Binder design against an anti-sigma factor antagonist, worked through one design at a time

The target is an anti-sigma factor antagonist from Actinospica; the sequence shown may be one domain of it.

Target sequence: METFDTPTMARFEQGVRVITHGTRLRLRLRGELDLVTAPGLLDVVAARLEQCRGHAVTELQIDCADLDFCDSSGLATLILARQRADAAGVRLVLSAQPRHLRHLFQLSGLSALFPAEPESEP

Starting binder sequence: MSVKERMRELFEEADRLLSERLGVPPIEVDDDQLVSGMIYLGLVMLRLKRSEGRISPDVIEEFRRLSRRFVEAVEEYVEELEARQ

Folding the sequences together gives this model.
Amino acid sequence: METFDTPTMARFEQGVRVITHGTRLRLRLRGELDLVTAPGLLDVVAARLEQCRGHAVTELQIDCADLDFCDSSGLATLILARQRADAAGVRLVLSAQPRHLRHLFQLSGLSALFPAEPESEP
Amino acid sequence: MSVKERMRELFEEADRLLSERLGVPPIEVDDDQLVSGMIYLGLVMLRLKRSEGRISPDVIEEFRRLSRRFVEAVEEYVEELEARQ
Repeated sequence: METFDTPTMARFEQGVRVITHGTRLRLRLRGELDLVTAPGLLDVVAARLEQCRGHAVTELQIDCADLDFCDSSGLATLILARQRADAAGVRLVLSAQPRHLRHLFQLSGLSALFPAEPESEP
Repeated sequence: MSVKERMRELFEEADRLLSERLGVPPIEVDDDQLVSGMIYLGLVMLRLKRSEGRISPDVIEEFRRLSRRFVEAVEEYVEELEARQ
């Protein structure tokens, strides 16, 4: 039985990879998040939230460990992604936040929206 | 020039880019709102890029350049604050 698979989302080459595990949808970011790469992330988030409607998914985890750079458009993108997750009743979590991302959150007053994990988290 | 003054200059260049090239009304922010202001400009750019209005590639690239330099200045600013501890 040859079916058409869904790895197109998992093979998004602009630094997004999708993994579903239990009640958690996990996206892994790599490289840079800016004005050019943002549409890819937003498309993946919207598509995965829609595909998971009616399932037991309660959390969208965006793993930032390999995120090399995030600018102001990148932050705006994460805000929009959170809004989409909230609208779907899914809690967005940013894990493994690099220092540069945390600094932007601190100076913009957004830290409460994107709580940080401890730096030594394996 | 101080790092904070460089952050303001970069924000003002980005605001001017949007106003002069895209017709977006300019904004003024206090120094403690520079990061929030720059995020707002990023949000406007994302909205316009997704809409039927087209942004020319040179404007996209110039905004990316300014935004990168702004974030680099933010890192320097934080390092200065931490050094005062």

All structures and binding outcomes here are computed, not measured in the laboratory.

What happens when the binder takes two mutations at once, I to F at position 39 and V to P at position 71? I39 sits on the binder's second helix and packs against the target's L75 and A76. V71, on the third helix, covers the target's F69, D71 and L104. The parent here is the starting binder.

Result: the double mutant is expected to be a much weaker binder, so the parent stays. F39 still touches L75 and A76 and adds the target's I79, while P71 keeps F69 and D71 but loses L104. Proline fits poorly inside a helix, which may be part of the cause, but the two mutations are not separated.

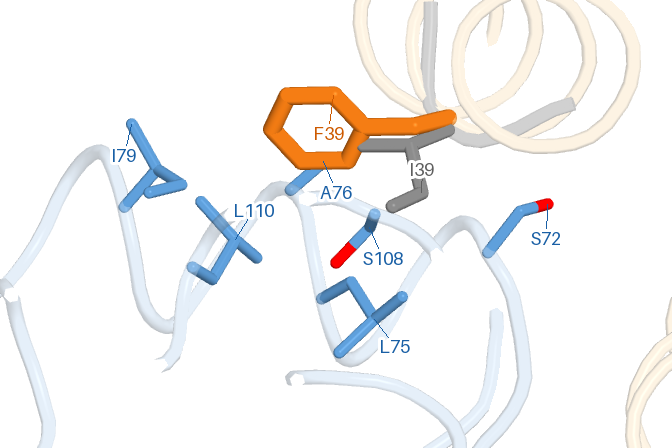
Close-up of I to F at position 39, old side chain gray and new one orange, with the target's S72, L75, A76, I79, S108 and L110 in blue. In every panel, a dashed line is a polar contact in that particular model; the text goes by what most predictions agree on, which may be fewer bonds.

Can the binder take G to H at position 42 together with R to K at position 64? G42, on the second helix, has only slight contact with the target's S73 and A76. R64, on the third helix, forms a salt bridge with the target's D34 and packs on V36.

Result: predicted affinity is far lower, and the parent is kept. H42 gains hydrogen bonds to S73, but K64 reaches only V36, and the binder's M38 and S67 lose their hydrogen bonds to the target's S72. A bulky side chain in place of glycine may disturb the fit nearby, though K64 could share the blame.

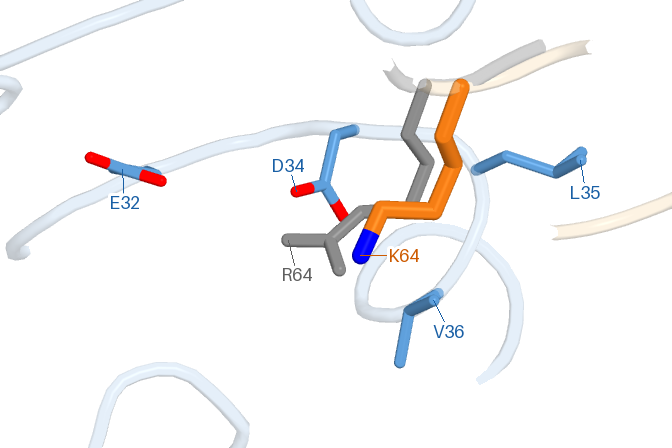
Close-up of R to K at position 64, with the target's E32, D34, L35 and V36.

How does the binder respond to L to A at position 43 and R to N at position 68? L43 faces the target's A76 and L80 from the second helix. R68, on the third, pairs with the target's E32 in a salt bridge and lies against F69.

Result: the calculation strongly disfavors this design, and the parent is unchanged. A43 hardly reaches A76, and N68 keeps F69 but not the salt bridge. A small alanine fills less greasy space than leucine, and neutral asparagine cannot pair with an acid; either loss, or both, may explain the drop.

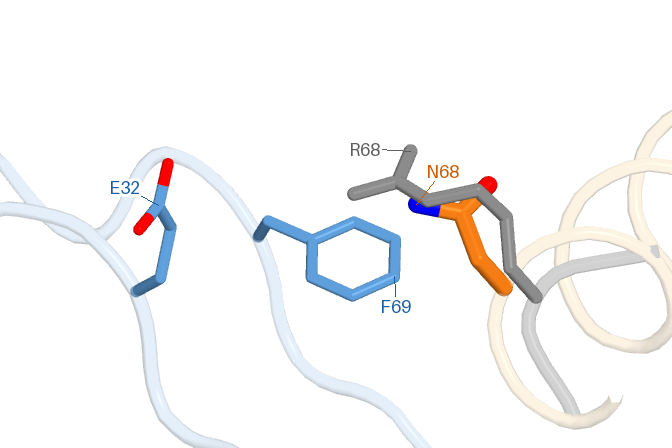
Close-up of R to N at position 68, with the target's E32 and F69.

What do I to V at position 39 and K to R at position 49 do together? Both residues are on the second helix. I39 packs on the target's L75 and A76, and K49 rests against the target's L35.

Result: this design is predicted to bind better, and both mutations carry forward into a new parent. V39 keeps L75 and A76 and also touches S72, while R49 makes a hydrogen bond to the backbone of L35. Nearby, the binder's L43 and L46 reach the target's I79 and L80. A slimmer side chain at 39 may let the helix settle more closely, but the gain belongs to the pair.

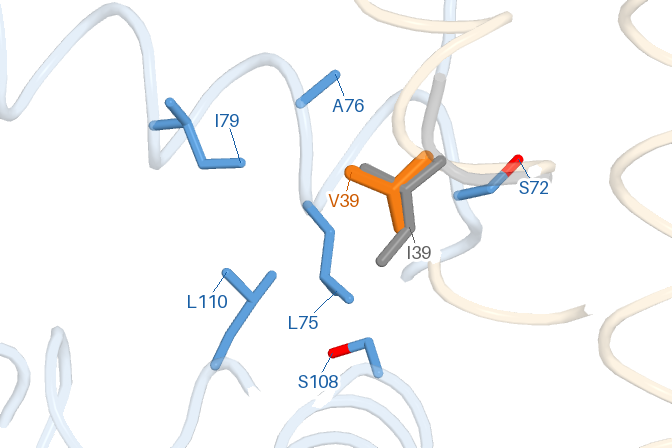
Close-up of I to V at position 39, with the target's S72, L75, A76, I79, S108 and L110.

Does it matter if the positive charge at position 50 is removed by R to M? In the new parent, R50 sits on the second helix and only grazes the target's L42.

Result: predicted affinity is essentially unchanged, so the parent stays. M50 packs more fully on L42, as a greasy side chain might, but the binder's V39 loses A76 and its L43 loses I79. These small exchanges may simply cancel.

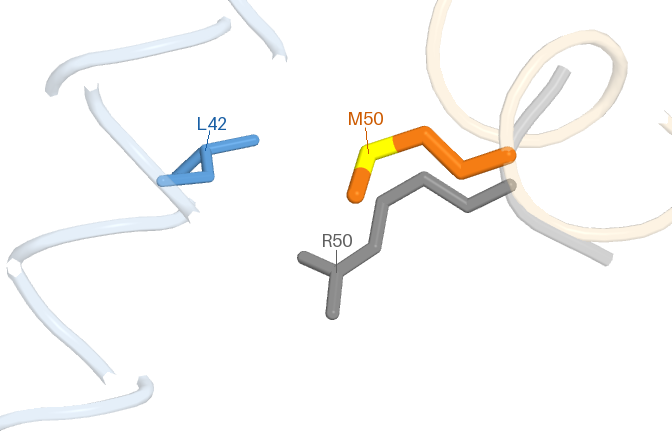
Close-up of R to M at position 50, with the target's L42.

What follows from a single mutation, S to D at position 67? S67 is on the third helix, where it hydrogen-bonds to the target's D71 and S72. D67 would bring a negative charge close to D71, which is itself negative.

Result: the design is computed to be favorable, binding better than its parent, and S to D at 67 is carried forward. D67 hydrogen-bonds to the side chains and backbone of both S72 and S73. The likely reading is that an acid suits these polar serines well enough to outweigh the nearby like charge. Because the mutation was made alone, the predicted gain is its own.

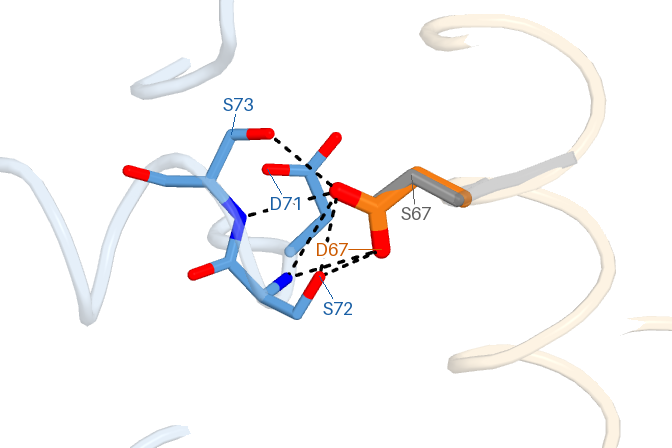
Close-up of S to D at position 67, with the target's D71, S72 and S73.

Is there room for two aromatic rings, with G to F at position 42 and L to F at position 46? Both positions are on the second helix. G42 makes slight contact with the target's S73 and A76, while L46 packs on L35, A76, T77 and L80.

Result: this design is expected to be a weaker binder, and the parent is retained. F42 lies on L35, S73 and A76, but F46 is left with only L42 and L80, and the binder's M38 loses its backbone hydrogen bond to S72. The rings may be too large for this close-packed stretch, though the pair does not show which one costs more.

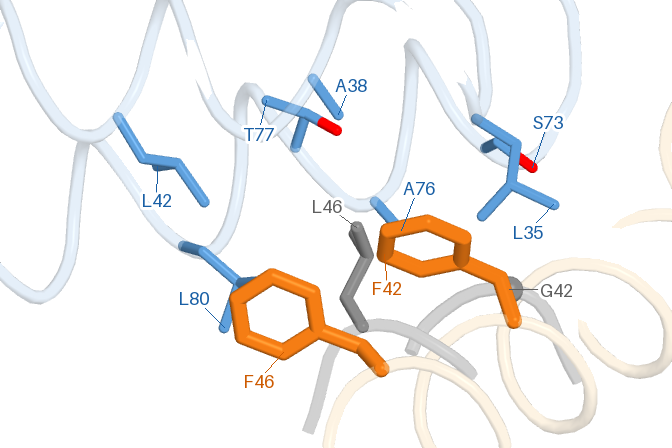
Close-up of G to F at position 42 and L to F at position 46, with the target's L35, A38, L42, S73, A76, T77 and L80.

Would a polar residue serve at position 35, near the start of the second helix, if V becomes N? V35 packs on the target's L107 and S108.

Result: the calculation finds no real difference, and the parent stands. N35 still packs on L107 and S108, although the binder's M38 and E75 lose hydrogen bonds to the target's S72 and H103. Asparagine is close to valine in size, which may be why the contact survives.

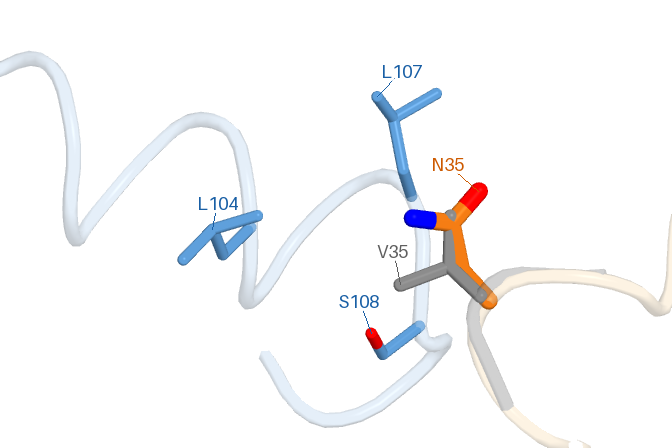
Close-up of V to N at position 35, with the target's L104, L107 and S108.

What if two polar links are changed together, by R to H at position 47 and E to R at position 82? R47, on the second helix, hydrogen-bonds to the target's Q83. E82, near the end of the third, forms a salt bridge with the target's R99.

Result: the design is predicted to bind about as well as the parent, which is kept. Neither H47 nor R82 holds a steady contact with the target. The two polar links therefore seem to add little to the prediction.

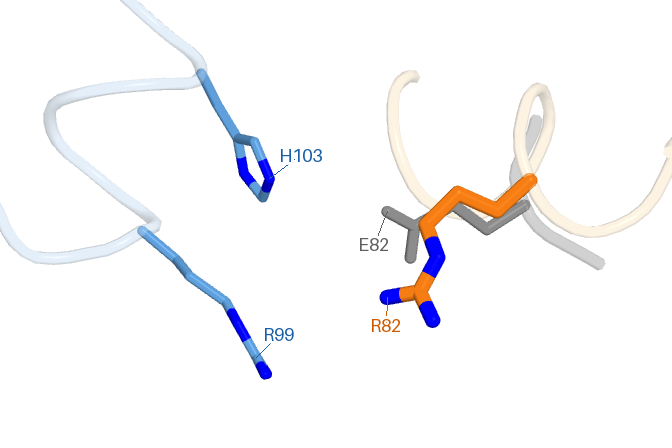
Close-up of E to R at position 82, with the target's R99 and H103.

How are M to F at position 38 and R to E at position 49 received? M38 bonds through its backbone to the target's S72. R49 hydrogen-bonds to the backbone of the target's L35. Both are on the second helix.

Result: predicted affinity stays level, and neither mutation is adopted. F38 keeps the backbone bond and also packs on S72, while E49 has no steady contact. The added bulk at 38 may make up for the link lost at 49, or both effects may be small.

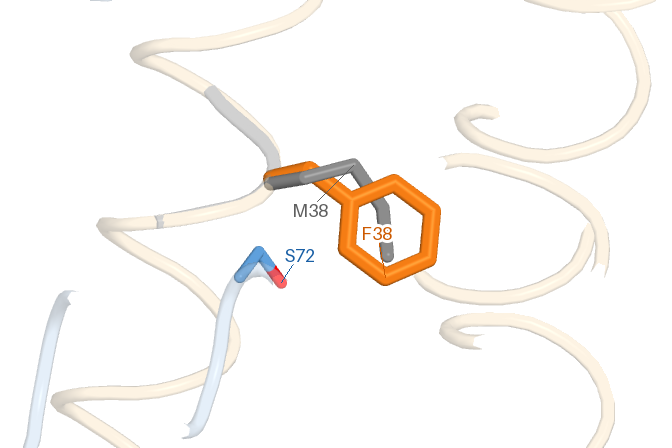
Close-up of M to F at position 38, with the target's S72.

Does position 63 need an aromatic ring, or will F to L do? F63 is on the third helix and packs on the target's L35.

Result: the design is computed to be neither more nor less favorable, so the parent remains. L63 also packs on L35, while the binder's M38 loses its backbone bond to S72. Both side chains are greasy, and that appears to be enough here.

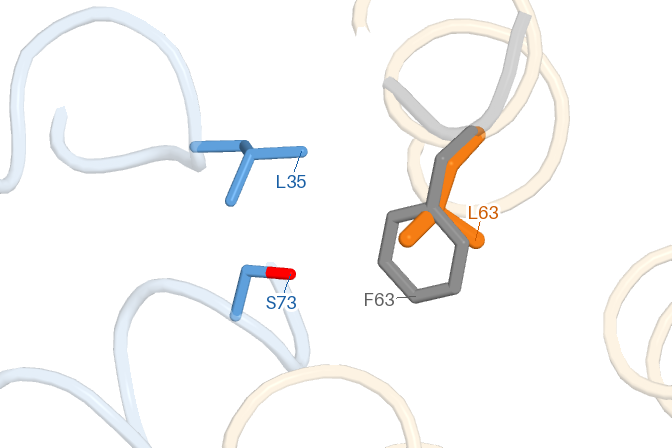
Close-up of F to L at position 63, with the target's L35 and S73.

What becomes of the third helix with D to N at position 67 and V to K at position 71? D67 hydrogen-bonds to the target's S72 and S73, and V71 packs on F69, D71 and L104.

Result: the prediction puts this design on a par with the parent, which is not replaced. N67 keeps its hydrogen bonds to S73 but loses those to S72. K71 still covers F69, D71 and L104, and adds hydrogen bonds to H100 and to the backbone of C70. Lysine's long chain can pack and bond at once, which may offset what is lost elsewhere.

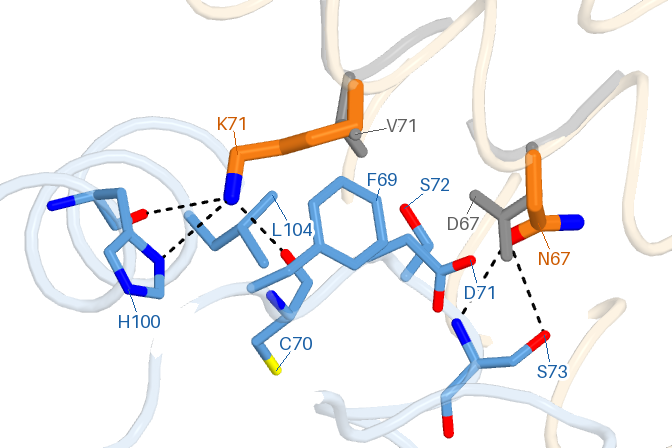
Close-up of D to N at position 67 and V to K at position 71, with the target's F69, C70, D71, S72, S73, H100 and L104.

Can a neutral aromatic residue stand in for arginine, through R to Y at position 64? In this parent, R64 packs on the target's D34 and V36.

Result: the calculation favors neither version, and the parent stays. Y64 packs on the same two target residues, while the binder's V74 and E75 lose contacts with L104 and H103. Tyrosine is large enough to cover the same patch, so a positive charge does not seem essential here.

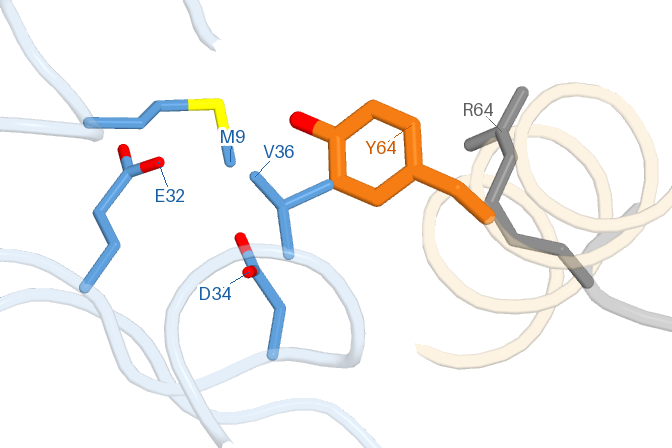
Close-up of R to Y at position 64, with the target's M9, E32, D34 and V36.

What if the charges at positions 47 and 82 are kept but the side chains are changed, with R to K and E to D? R47 hydrogen-bonds to the target's Q83, and E82 is paired with R99.

Result: this is expected to be neither a stronger nor a weaker binder, and the parent is kept. K47 only brushes L80, and D82, one carbon shorter than glutamate, makes no steady contact. As before at these two positions, the lost links leave the prediction unmoved.

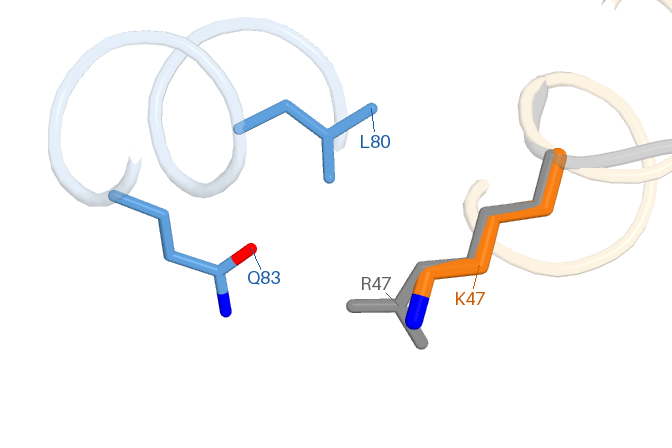
Close-up of R to K at position 47, with the target's L80 and Q83.

Does one extra carbon help at position 78, where V becomes I? V78 lies toward the end of the third helix and packs on the target's H103.

Result: predicted affinity barely moves, and the parent remains. I78 keeps H103 and reaches L107 as well. The larger greasy side chain does gain a contact, but the contacts do not show why that brings no benefit.

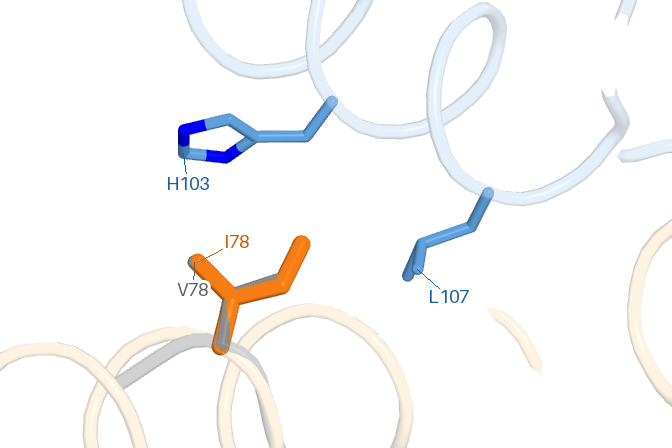
Close-up of V to I at position 78, with the target's H103 and L107.

How does Y at position 64 fare when I to F at position 60 is added to R to Y? Both positions are on the third helix. I60 packs on the target's L35, and R64 on D34 and V36.

Result: the design is predicted to bind neither better nor worse, and the parent holds. F60 packs on V36 as well as L35, and Y64 now hydrogen-bonds to D34, but the binder's F63 loses L35. One ring may be taking over the greasy surface that another gives up.

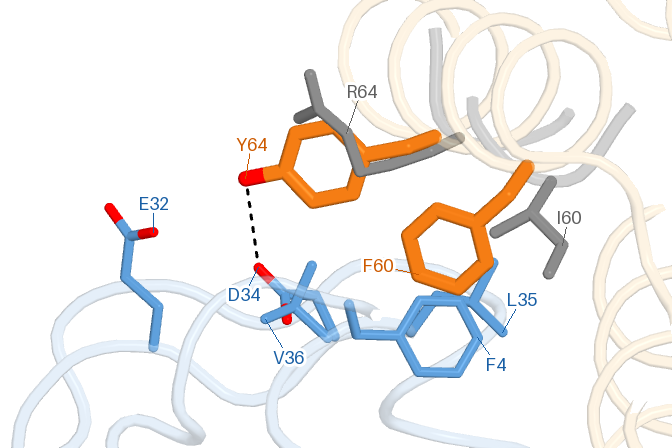
Close-up of I to F at position 60 and R to Y at position 64, with the target's F4, E32, D34, L35 and V36.

What do D to E at position 67 and E to R at position 75 do as a pair? D67 hydrogen-bonds to the target's S72 and S73. E75, also on the third helix, packs on H100 and hydrogen-bonds to H103.

Result: the calculation rates this design level with its parent, so neither mutation is kept. E67 still hydrogen-bonds to both serines, though no longer to the backbone of S72, while R75 has only slight contact with D68, F69 and H100. Glutamate keeps the acid group, which may help to hold the prediction steady.

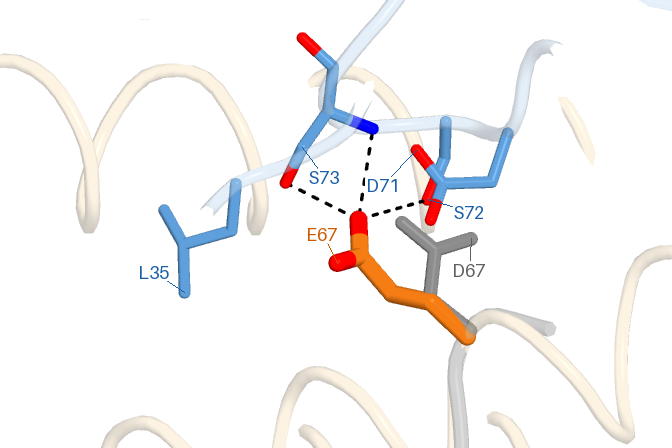
Close-up of D to E at position 67, with the target's L35, D71, S72 and S73.

That was the last design. The best overall is the parent that came through it: the starting binder with V at 39, R at 49 and D at 67. It is predicted to bind far better than the starting binder.

Final binder sequence: MSVKERMRELFEEADRLLSERLGVPPIEVDDDQLVSGMVYLGLVMLRLRRSEGRISPDVIEEFRRLDRRFVEAVEEYVEELEARQ

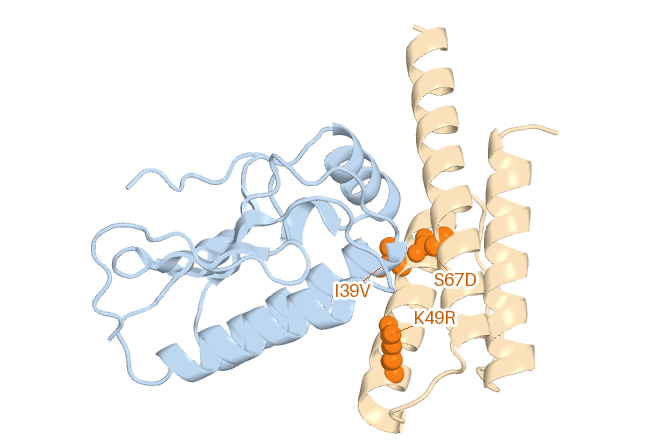
The whole final complex, target in pale blue and binder in pale orange, with the side chains that differ from the start as orange spheres.

What does this target want from a binder? The predictions favor two helices that set greasy side chains against the target's L35, A76, L80 and L104, with polar groups placed to meet its serines and charged residues.

On the second helix, position 39 suits a compact greasy residue. Valine there was part of a gain and phenylalanine part of a large loss, each alongside another mutation. Leucine is the safer choice at 43 and 46, and glycine at 42, since the designs that replaced them were predicted to be worse, though always in pairs. Position 35 accepts valine or asparagine.

On the third helix, position 67 has the clearest lesson: aspartate in place of serine, beside the target's S72 and S73, is predicted to help by itself. Asparagine and glutamate also held level there, each with a partner mutation, so the charge may not be strictly required. Arginine at 68, facing the target's E32, is worth keeping, although its loss was tested only together with that of L43. Position 64 takes arginine or tyrosine, and 63 needs only a greasy side chain. Position 71 accepts valine, and lysine in the one pair tried.

The predictions advise against bulk at 39 and 42, a cut-down side chain at 43, and proline within the third helix, with the caution that none of these was tested alone. Positions 47, 50 and 82 look freer, and may be good places to adjust other properties of the binder.